A surface that mixes charged side chains, exposed backbone and small nonpolar patches poses a problem of placement: a binder must cover the nonpolar parts while supplying a partner for each polar group it takes out of water. FlgB, a flagellar basal body rod protein from an unclassified Solimonas, offers such a surface to a 115-residue nanobody. All structures and outcomes here come from computation, and no affinity has been measured.

Target sequence: MSDPLSSVTFDLALASLDLSMARHRLIAANIANHATAGYEPQRLDFESHLAAINASAQAGAPQADVREQLRALVEGLPVEAQGGQTVQLDDEINQLLTNTLHYNAVLTGLGKLGALNKIAIDGAP

Starting nanobody: QVQLQESGGGLVQAGGSLRLSCAASGSISDIYLATWYRQAPGKQREWVATMNRNGRISYASSVEGRFTLSRDNAKNTVYLQMNSLKPEDTAVYYCNLLTRSGDYWGQGTQVTVSS

This is the structural model for those sequences.
């Protein structure tokens, strides 16, 4: 482990990808059930908790503590039910697009971090 | 309107024990995450312990072995048993409950550990 902050950054990015994929599936289910009577749309809101874990890491929390926080979040973060709400198709499509952009941004950032780590390890300019 | 109330803080000598409680004032269904944080003056909020709905309990390395997180499901109350307290544990302790009905924070309870 040559760079503990970099390792935590990968863990945060991987957790964000997992959670974004789960949210994508929920949004797709909301869209698919748009006309289904009695269907209550579901939401997954994890960014505030990820931001808190990232802030802890930036404040110097031990890497093991950050990983335990991430594991607890990924394993236990619930799908939030939108009680009494009907599916608003335009809203769901916008949320799907936003979630896809977030997923792609994280994936791109993870690729850039991987490239930077390879340069540091190899010593190449 | 649901509000969380932390209790059990106070002044204690090093090596002593305190039990913090986090109780909701209203009906709360399904606690998904129960987390204790602490914040010393001039420092950022620090994670202490988390229990998720699957029963996983995790502790910050600075408190593991000394602190025990538990809950009373009948009362929707979360407890933090703090043993072998050190002056470094001095902080305001905050309870956070993420539940089906929302994300709730208490106002905090002061814990002061004298040397």

Residues are numbered sequentially along each chain, not by an antibody scheme. In the starting model, the binder's CDR2 lies against the target helix bearing E68, R71 and A72 and the loop that follows it. CDR1 touches target L73 and P78, CDR3 reaches H49, and the framework meets A59, D65 and Q69. Each variant is made from, and compared with, the best design so far, called the reference.

## Variant 1: N54R

Binder N54, in CDR2, hydrogen-bonds to the backbone of target E75. With N54R on the binder, predicted binding is up against the starting design.

The arginine rests against E75, while binder N52 gains a hydrogen bond to that glutamate and binder Y32 gains contact with target L44. A long, positive side chain plausibly suits this acidic neighborhood, although no salt bridge appears. The swap enters the reference.

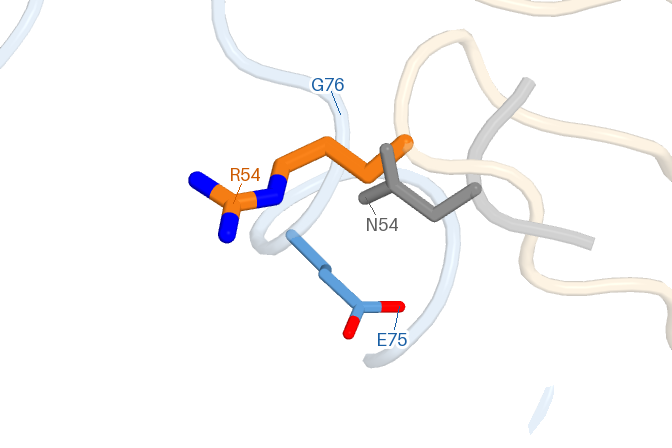
N54R beside target E75 and G76, with the old side chain in gray, the new one in orange and target residues in blue. Each close-up shows one of several predicted models, with close polar atoms joined by dashes; some don't hold up in repeat predictions, and the text doesn't count them.

## Variant 2: R54F

R54F replaces the arginine lying against target E75 with an aromatic ring. The variant is annotated as strongly affinity-lowering in the prediction.

No reliable pose emerges, so new contacts cannot be read. A rigid, nonpolar ring may be a poor neighbor for the carboxylate and backbone of this loop. R54 stays.

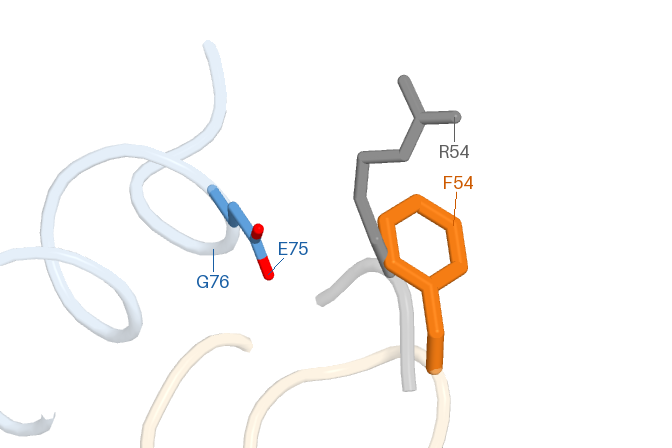
R54F near target E75 and G76.

## Variant 3: S58R

Binder S58, also in CDR2, touches and hydrogen-bonds to target E68. S58R is expected to make the nanobody a looser binder than the reference.

R58 forms salt bridges with target E68 and E75, but also approaches the positive R71. Binder N52 loses its hydrogen bonds to A72 and E75, and Y32 loses contact with L44. Repulsion and disturbed neighbors may together outweigh the new ion pairs. The serine is retained.

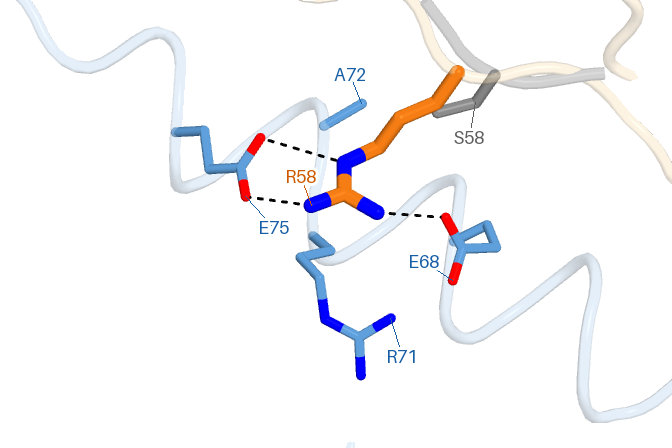
S58R among target E68, R71, A72 and E75.

## Variant 4: S101R

Binder S101, in CDR3, has no stable contact with the target. With S101R, computed binding rises above the reference.

The arginine forms a salt bridge with E40, in a target loop. Its reach and charge probably turn an idle position into a useful one, with no loss of contacts seen elsewhere. R101 joins R54 in the reference.

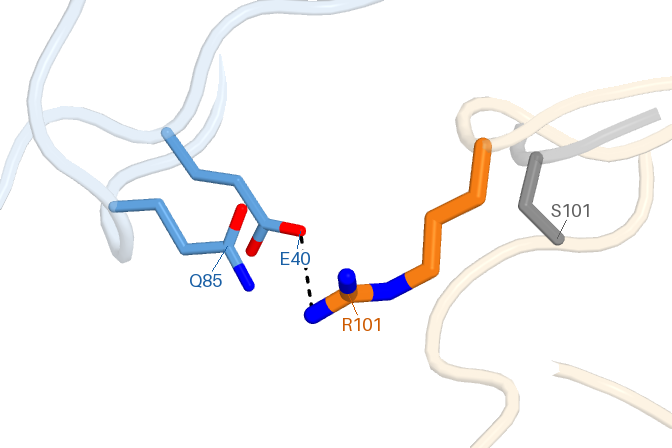
S101R with target E40 and Q85.

## Variant 5: G102F

G102F adds a bulky ring to a CDR3 glycine that only grazes target D45. The prediction classes this variant as sharply affinity-lowering.

The complex can no longer be modelled with confidence. Glycine may allow a backbone turn that phenylalanine resists, or there may be no room beside the aspartate. G102 is kept.

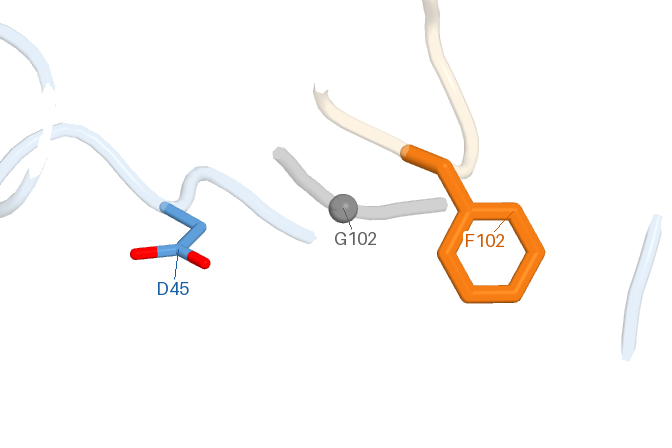
G102F near target D45.

## Variant 6: R101I

R101I puts a branched hydrocarbon in place of the CDR3 arginine paired with target E40. The swap likely loosens modelled binding relative to the reference.

Isoleucine merely brushes target E40, P41 and R43, and the salt bridge is gone. Both serine and isoleucine fall short of arginine here, which suggests that charge and reach matter more than added bulk. R101 remains.

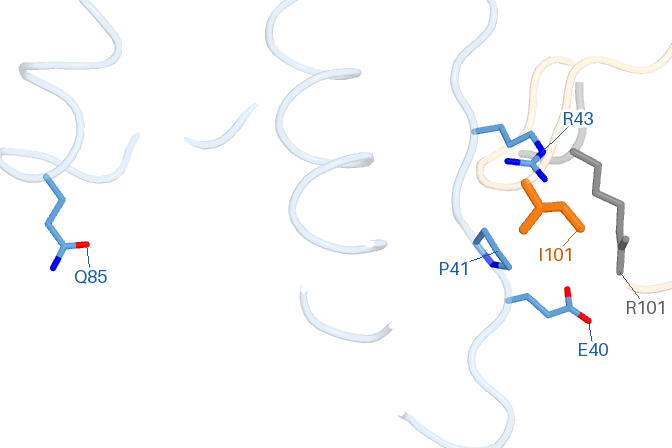
R101I beside target E40, P41, R43 and Q85.

## Variant 7: L98I

In the current reference, binder L98 of CDR3 makes only light contact with target L44, D45 and L73. With L98I, predicted binding is down.

I98 settles against target H49, as does binder T35, and binder W105 gains a hydrogen bond to S48. These added contacts do not explain the decline. Branching next to the backbone may fit less well, and leucine stays.

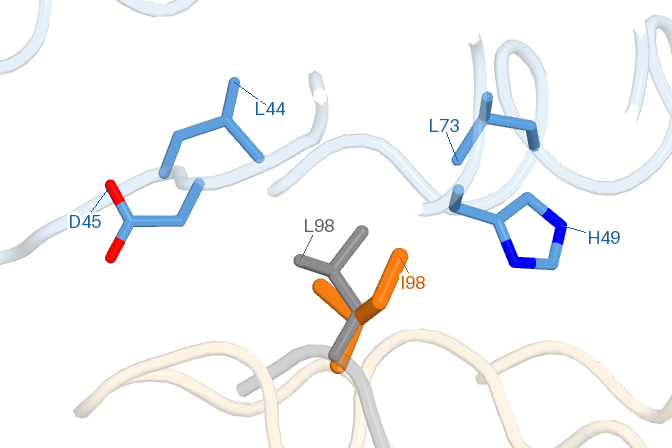
L98I among target L44, D45, H49 and L73.

## Variant 8: S29M

S29M lengthens a CDR1 residue that has no persistent target contact. The variant is predicted to be roughly affinity-preserving.

Methionine finds no steady partner either, so the position probably lies outside the working interface. The reference keeps S29.

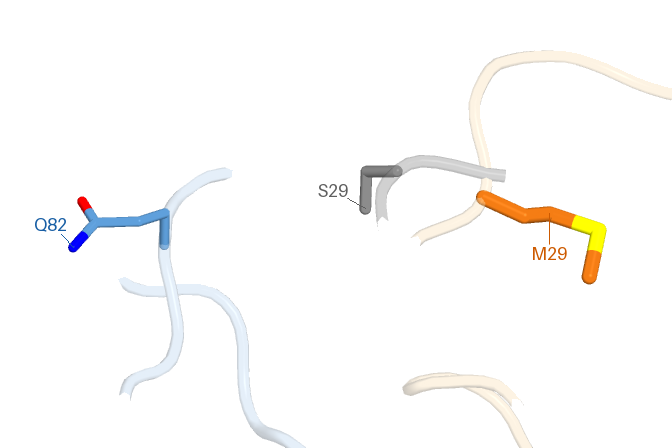
S29M with target Q82.

## Variant 9: R54K

Binder R54 rests on target E75 and, in the current reference, also hydrogen-bonds to its backbone. R54K is expected to leave the binder neither appreciably tighter nor looser.

Lysine keeps the packing against E75 but lacks the hydrogen bond. That bond therefore seems dispensable, with either flexible, positive side chain serving about equally. The reference is unchanged.

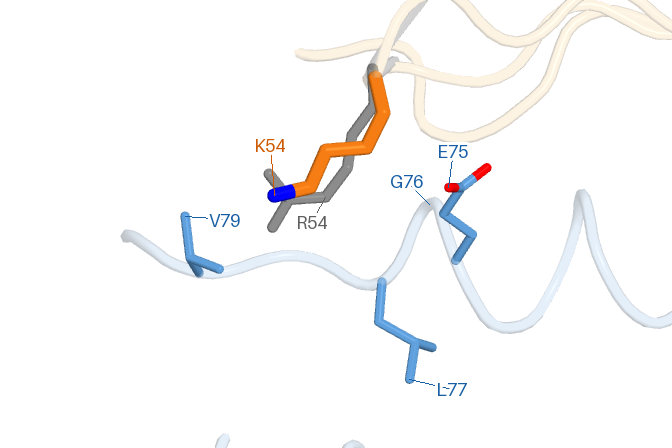
R54K along target E75, G76, L77 and V79.

## Variant 10: L33E

Binder L33, in CDR1, lies on A72 and L73 of the target helix. With L33E, computed binding falls far below the reference.

Glutamate hardly touches either residue, and CDR3 suffers too. Binder N96 loses its hydrogen bond to target H49, R100 its backbone bond to R43, and R101 its salt bridge to E40. A carboxylate is costly to bury against hydrocarbon, and avoiding that cost may unseat the wider interface. L33 is retained.

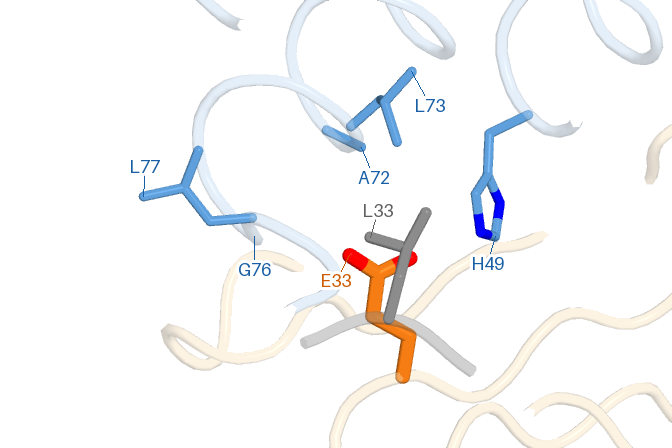
L33E facing target H49, A72, L73, G76 and L77.

## Variant 11: R54P

R54P introduces proline where the CDR2 arginine touches target E75 and bonds to its backbone. The variant is annotated as severely affinity-lowering in the model.

No dependable binding geometry results. Proline restricts the backbone and removes its amide hydrogen, which could distort CDR2. Like phenylalanine, it also lacks the polar end group shared by asparagine, arginine and lysine. R54 stays.

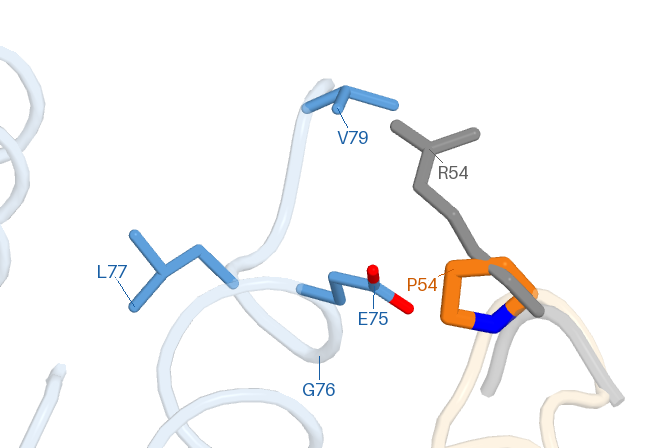
R54P near target E75, G76, L77 and V79.

## Variant 12: N52G

Binder N52, in CDR2, hydrogen-bonds to target E75 and the backbone of A72, and lies against G76. N52G is predicted to make a much looser binder.

The nanobody's placement becomes uncertain. The small amide probably anchors CDR2 where the target helix gives way to a loop, and glycine would both remove that anchor and add flexibility. N52 is kept.

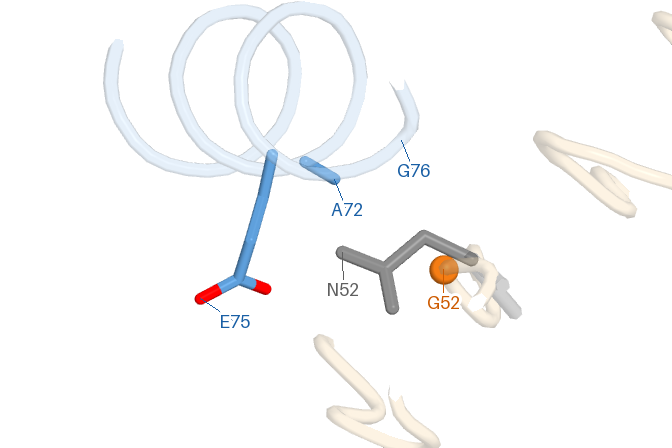
N52G at target A72, E75 and G76.

## Variant 13: Y32W

Binder Y32, in CDR1, contacts target L44 and P78 and hydrogen-bonds to Q42 and the backbone of R43. With Y32W, modelled binding drops below the reference.

Tryptophan lies against R43, L44 and P78, and binder T50 gains contact with A72, but the tyrosine's hydrogen bonds disappear. The larger ring apparently cannot make up for a well-placed hydroxyl. Y32 remains.

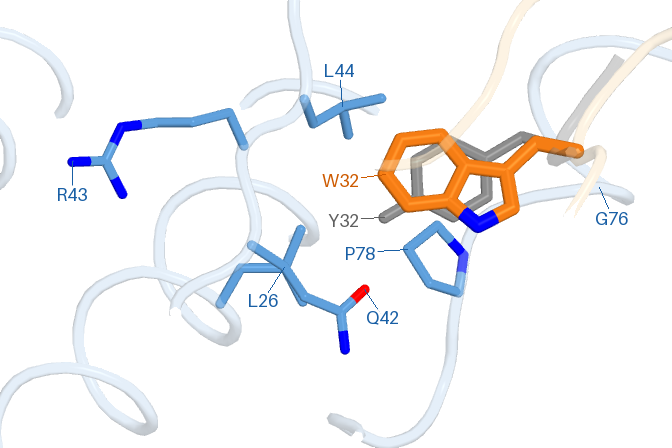
Y32W among target Q42, R43, L44 and P78.

## Variant 14: R56F

Binder R56, in CDR2, forms salt bridges with target E68 and E75 and lies against A72 and the like-charged R71. Variant R56F is computed to be strongly affinity-lowering.

It yields no trustworthy pose. Phenylalanine would leave the glutamates without this positive partner, a cost that likely exceeds any relief from repulsion by R71. The arginine stays.

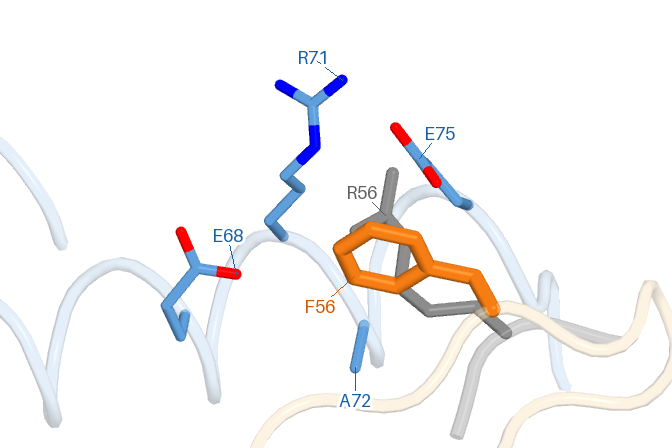
R56F with target E68, R71, A72 and E75.

## Variant 15: R100S

Binder R100, in CDR3, forms a salt bridge with target E40 and a backbone-to-backbone hydrogen bond with R43. R100S is expected to make a tighter binder than the reference.

Serine gives up the salt bridge, keeps the backbone bond and nestles against target Q42. Since binder R101 also pairs with E40, the adjacent arginine may have been redundant, adding crowding and repulsion. S100 is carried forward with R54 and R101.

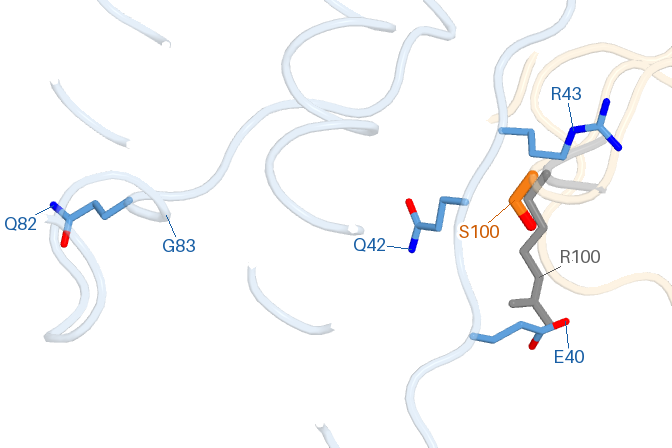
R100S beside target E40, Q42 and R43.

## Variant 16: T50S, R54N, S58Y and L98W

In CDR2, binder T50 grazes target A72, R54 rests on E75, and S58 hydrogen-bonds to E68. In CDR3, L98 touches target L44. With T50S, R54N, S58Y and L98W together, predicted binding is up against the reference.

W98 spreads across target L44, D45, F46, H49 and L73 and hydrogen-bonds to the backbone of D45. Y58 covers R71 and A72 and hydrogen-bonds to E75. S50 still only grazes A72, and the restored N54 lightly touches G76. Elsewhere, binder D103 gains a hydrogen bond to H49, N52 loses its bond to the A72 backbone, and R56 lets go of E68 and R71.

The new rings, each combining broad packing with a hydrogen bond, offer a plausible explanation, but no swap can be credited individually. All four enter the reference.

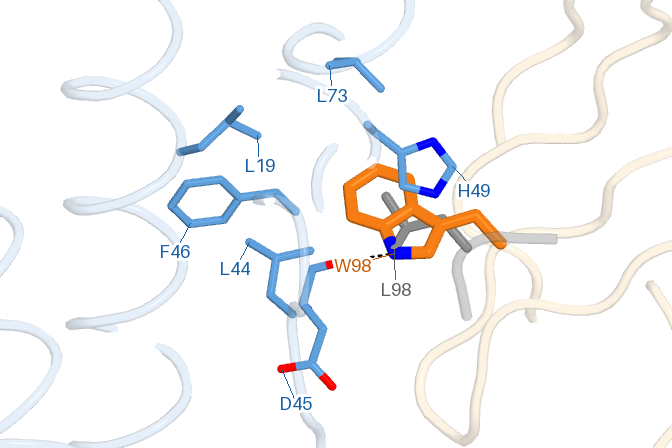
L98W among target L19, L44, D45, F46, H49 and L73.

## Variant 17: L33A, N52W, R53Y and S100G

Binder L33 contacts target A72, N52 bonds to the backbone of E75, R53 in CDR2 lies on G76 and P78, and S100 touches Q42. The variant combining L33A, N52W, R53Y and S100G is predicted to be affinity-lowering.

The nanobody adopts a different pose. W52 lies against target I53, S56, A61, D65, V66 and Q69, the backbone of Y53 bonds to Q69, A33 skims Q69, and G100 has no stable contact. Changing several anchors at once probably undermines the earlier fit, though their effects cannot be separated. None of these swaps is kept.

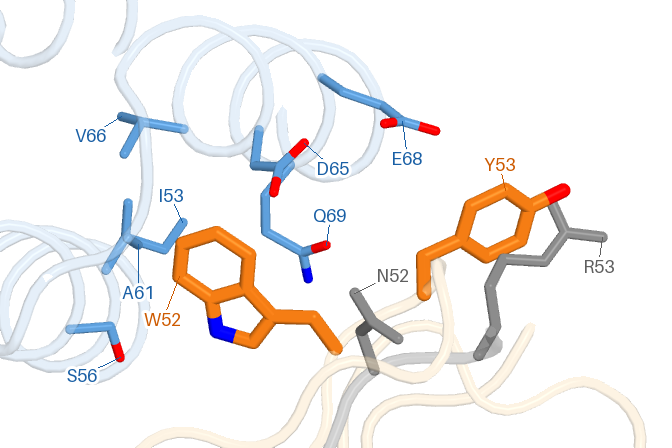
N52W and R53Y near target I53, S56, A61, D65, V66, E68 and Q69, with the old binder laid onto the new pose.

## What the site asks of a binder

The best design overall is variant 16, which differs from the start by T50S, S58Y, L98W, R100S and S101R. Its interface is modelled with confidence, and its predicted binding is far better than the starting nanobody's.

Final sequence: QVQLQESGGGLVQAGGSLRLSCAASGSISDIYLATWYRQAPGKQREWVASMNRNGRIYYASSVEGRFTLSRDNAKNTVYLQMNSLKPEDTAVYYCNLWTSRGDYWGQGTQVTVSS

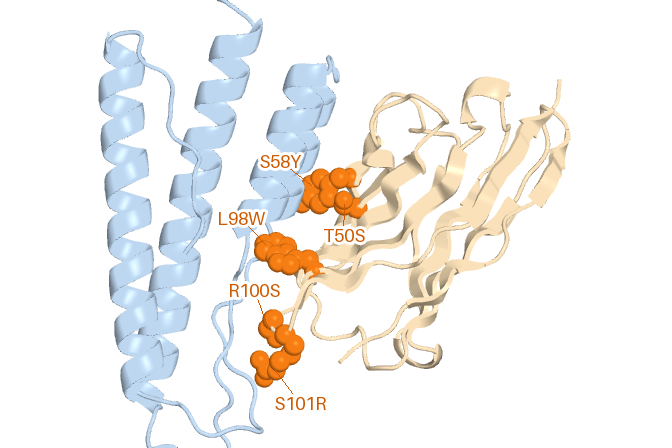
The whole final complex, with the target in pale blue, the binder in pale orange and side chains that differ from the start as orange spheres.

The predictions favor selective charge pairing, with binder R56 facing target E75 and binder R101 facing E40. Beside them, they prefer a small serine at 100 and a neutral residue at 58. Along the target's loops, they favor polar groups that reach the backbone, as binder N52 does at E75 and Y32 at R43. Position 54 accommodates asparagine, arginine or lysine.

For packing, the favored design places binder L33 on target A72, Y58 over R71 and A72, and W98 across L44, F46, H49 and L73, although the last two swaps are supported only in combination. Binder R53 covers target G76 and P78, D103 bonds to H49, and framework residues Q44, W47 and S61 hold the stretch from A59 to Q69.

The predictions most strongly disfavor a carboxylate at 33, glycine at 52, proline at 54, and phenylalanine at 54, 56 or 102. Extra salt bridges or larger rings are not enough in themselves: the favored side chains suit the local chemistry and leave the main anchors in place.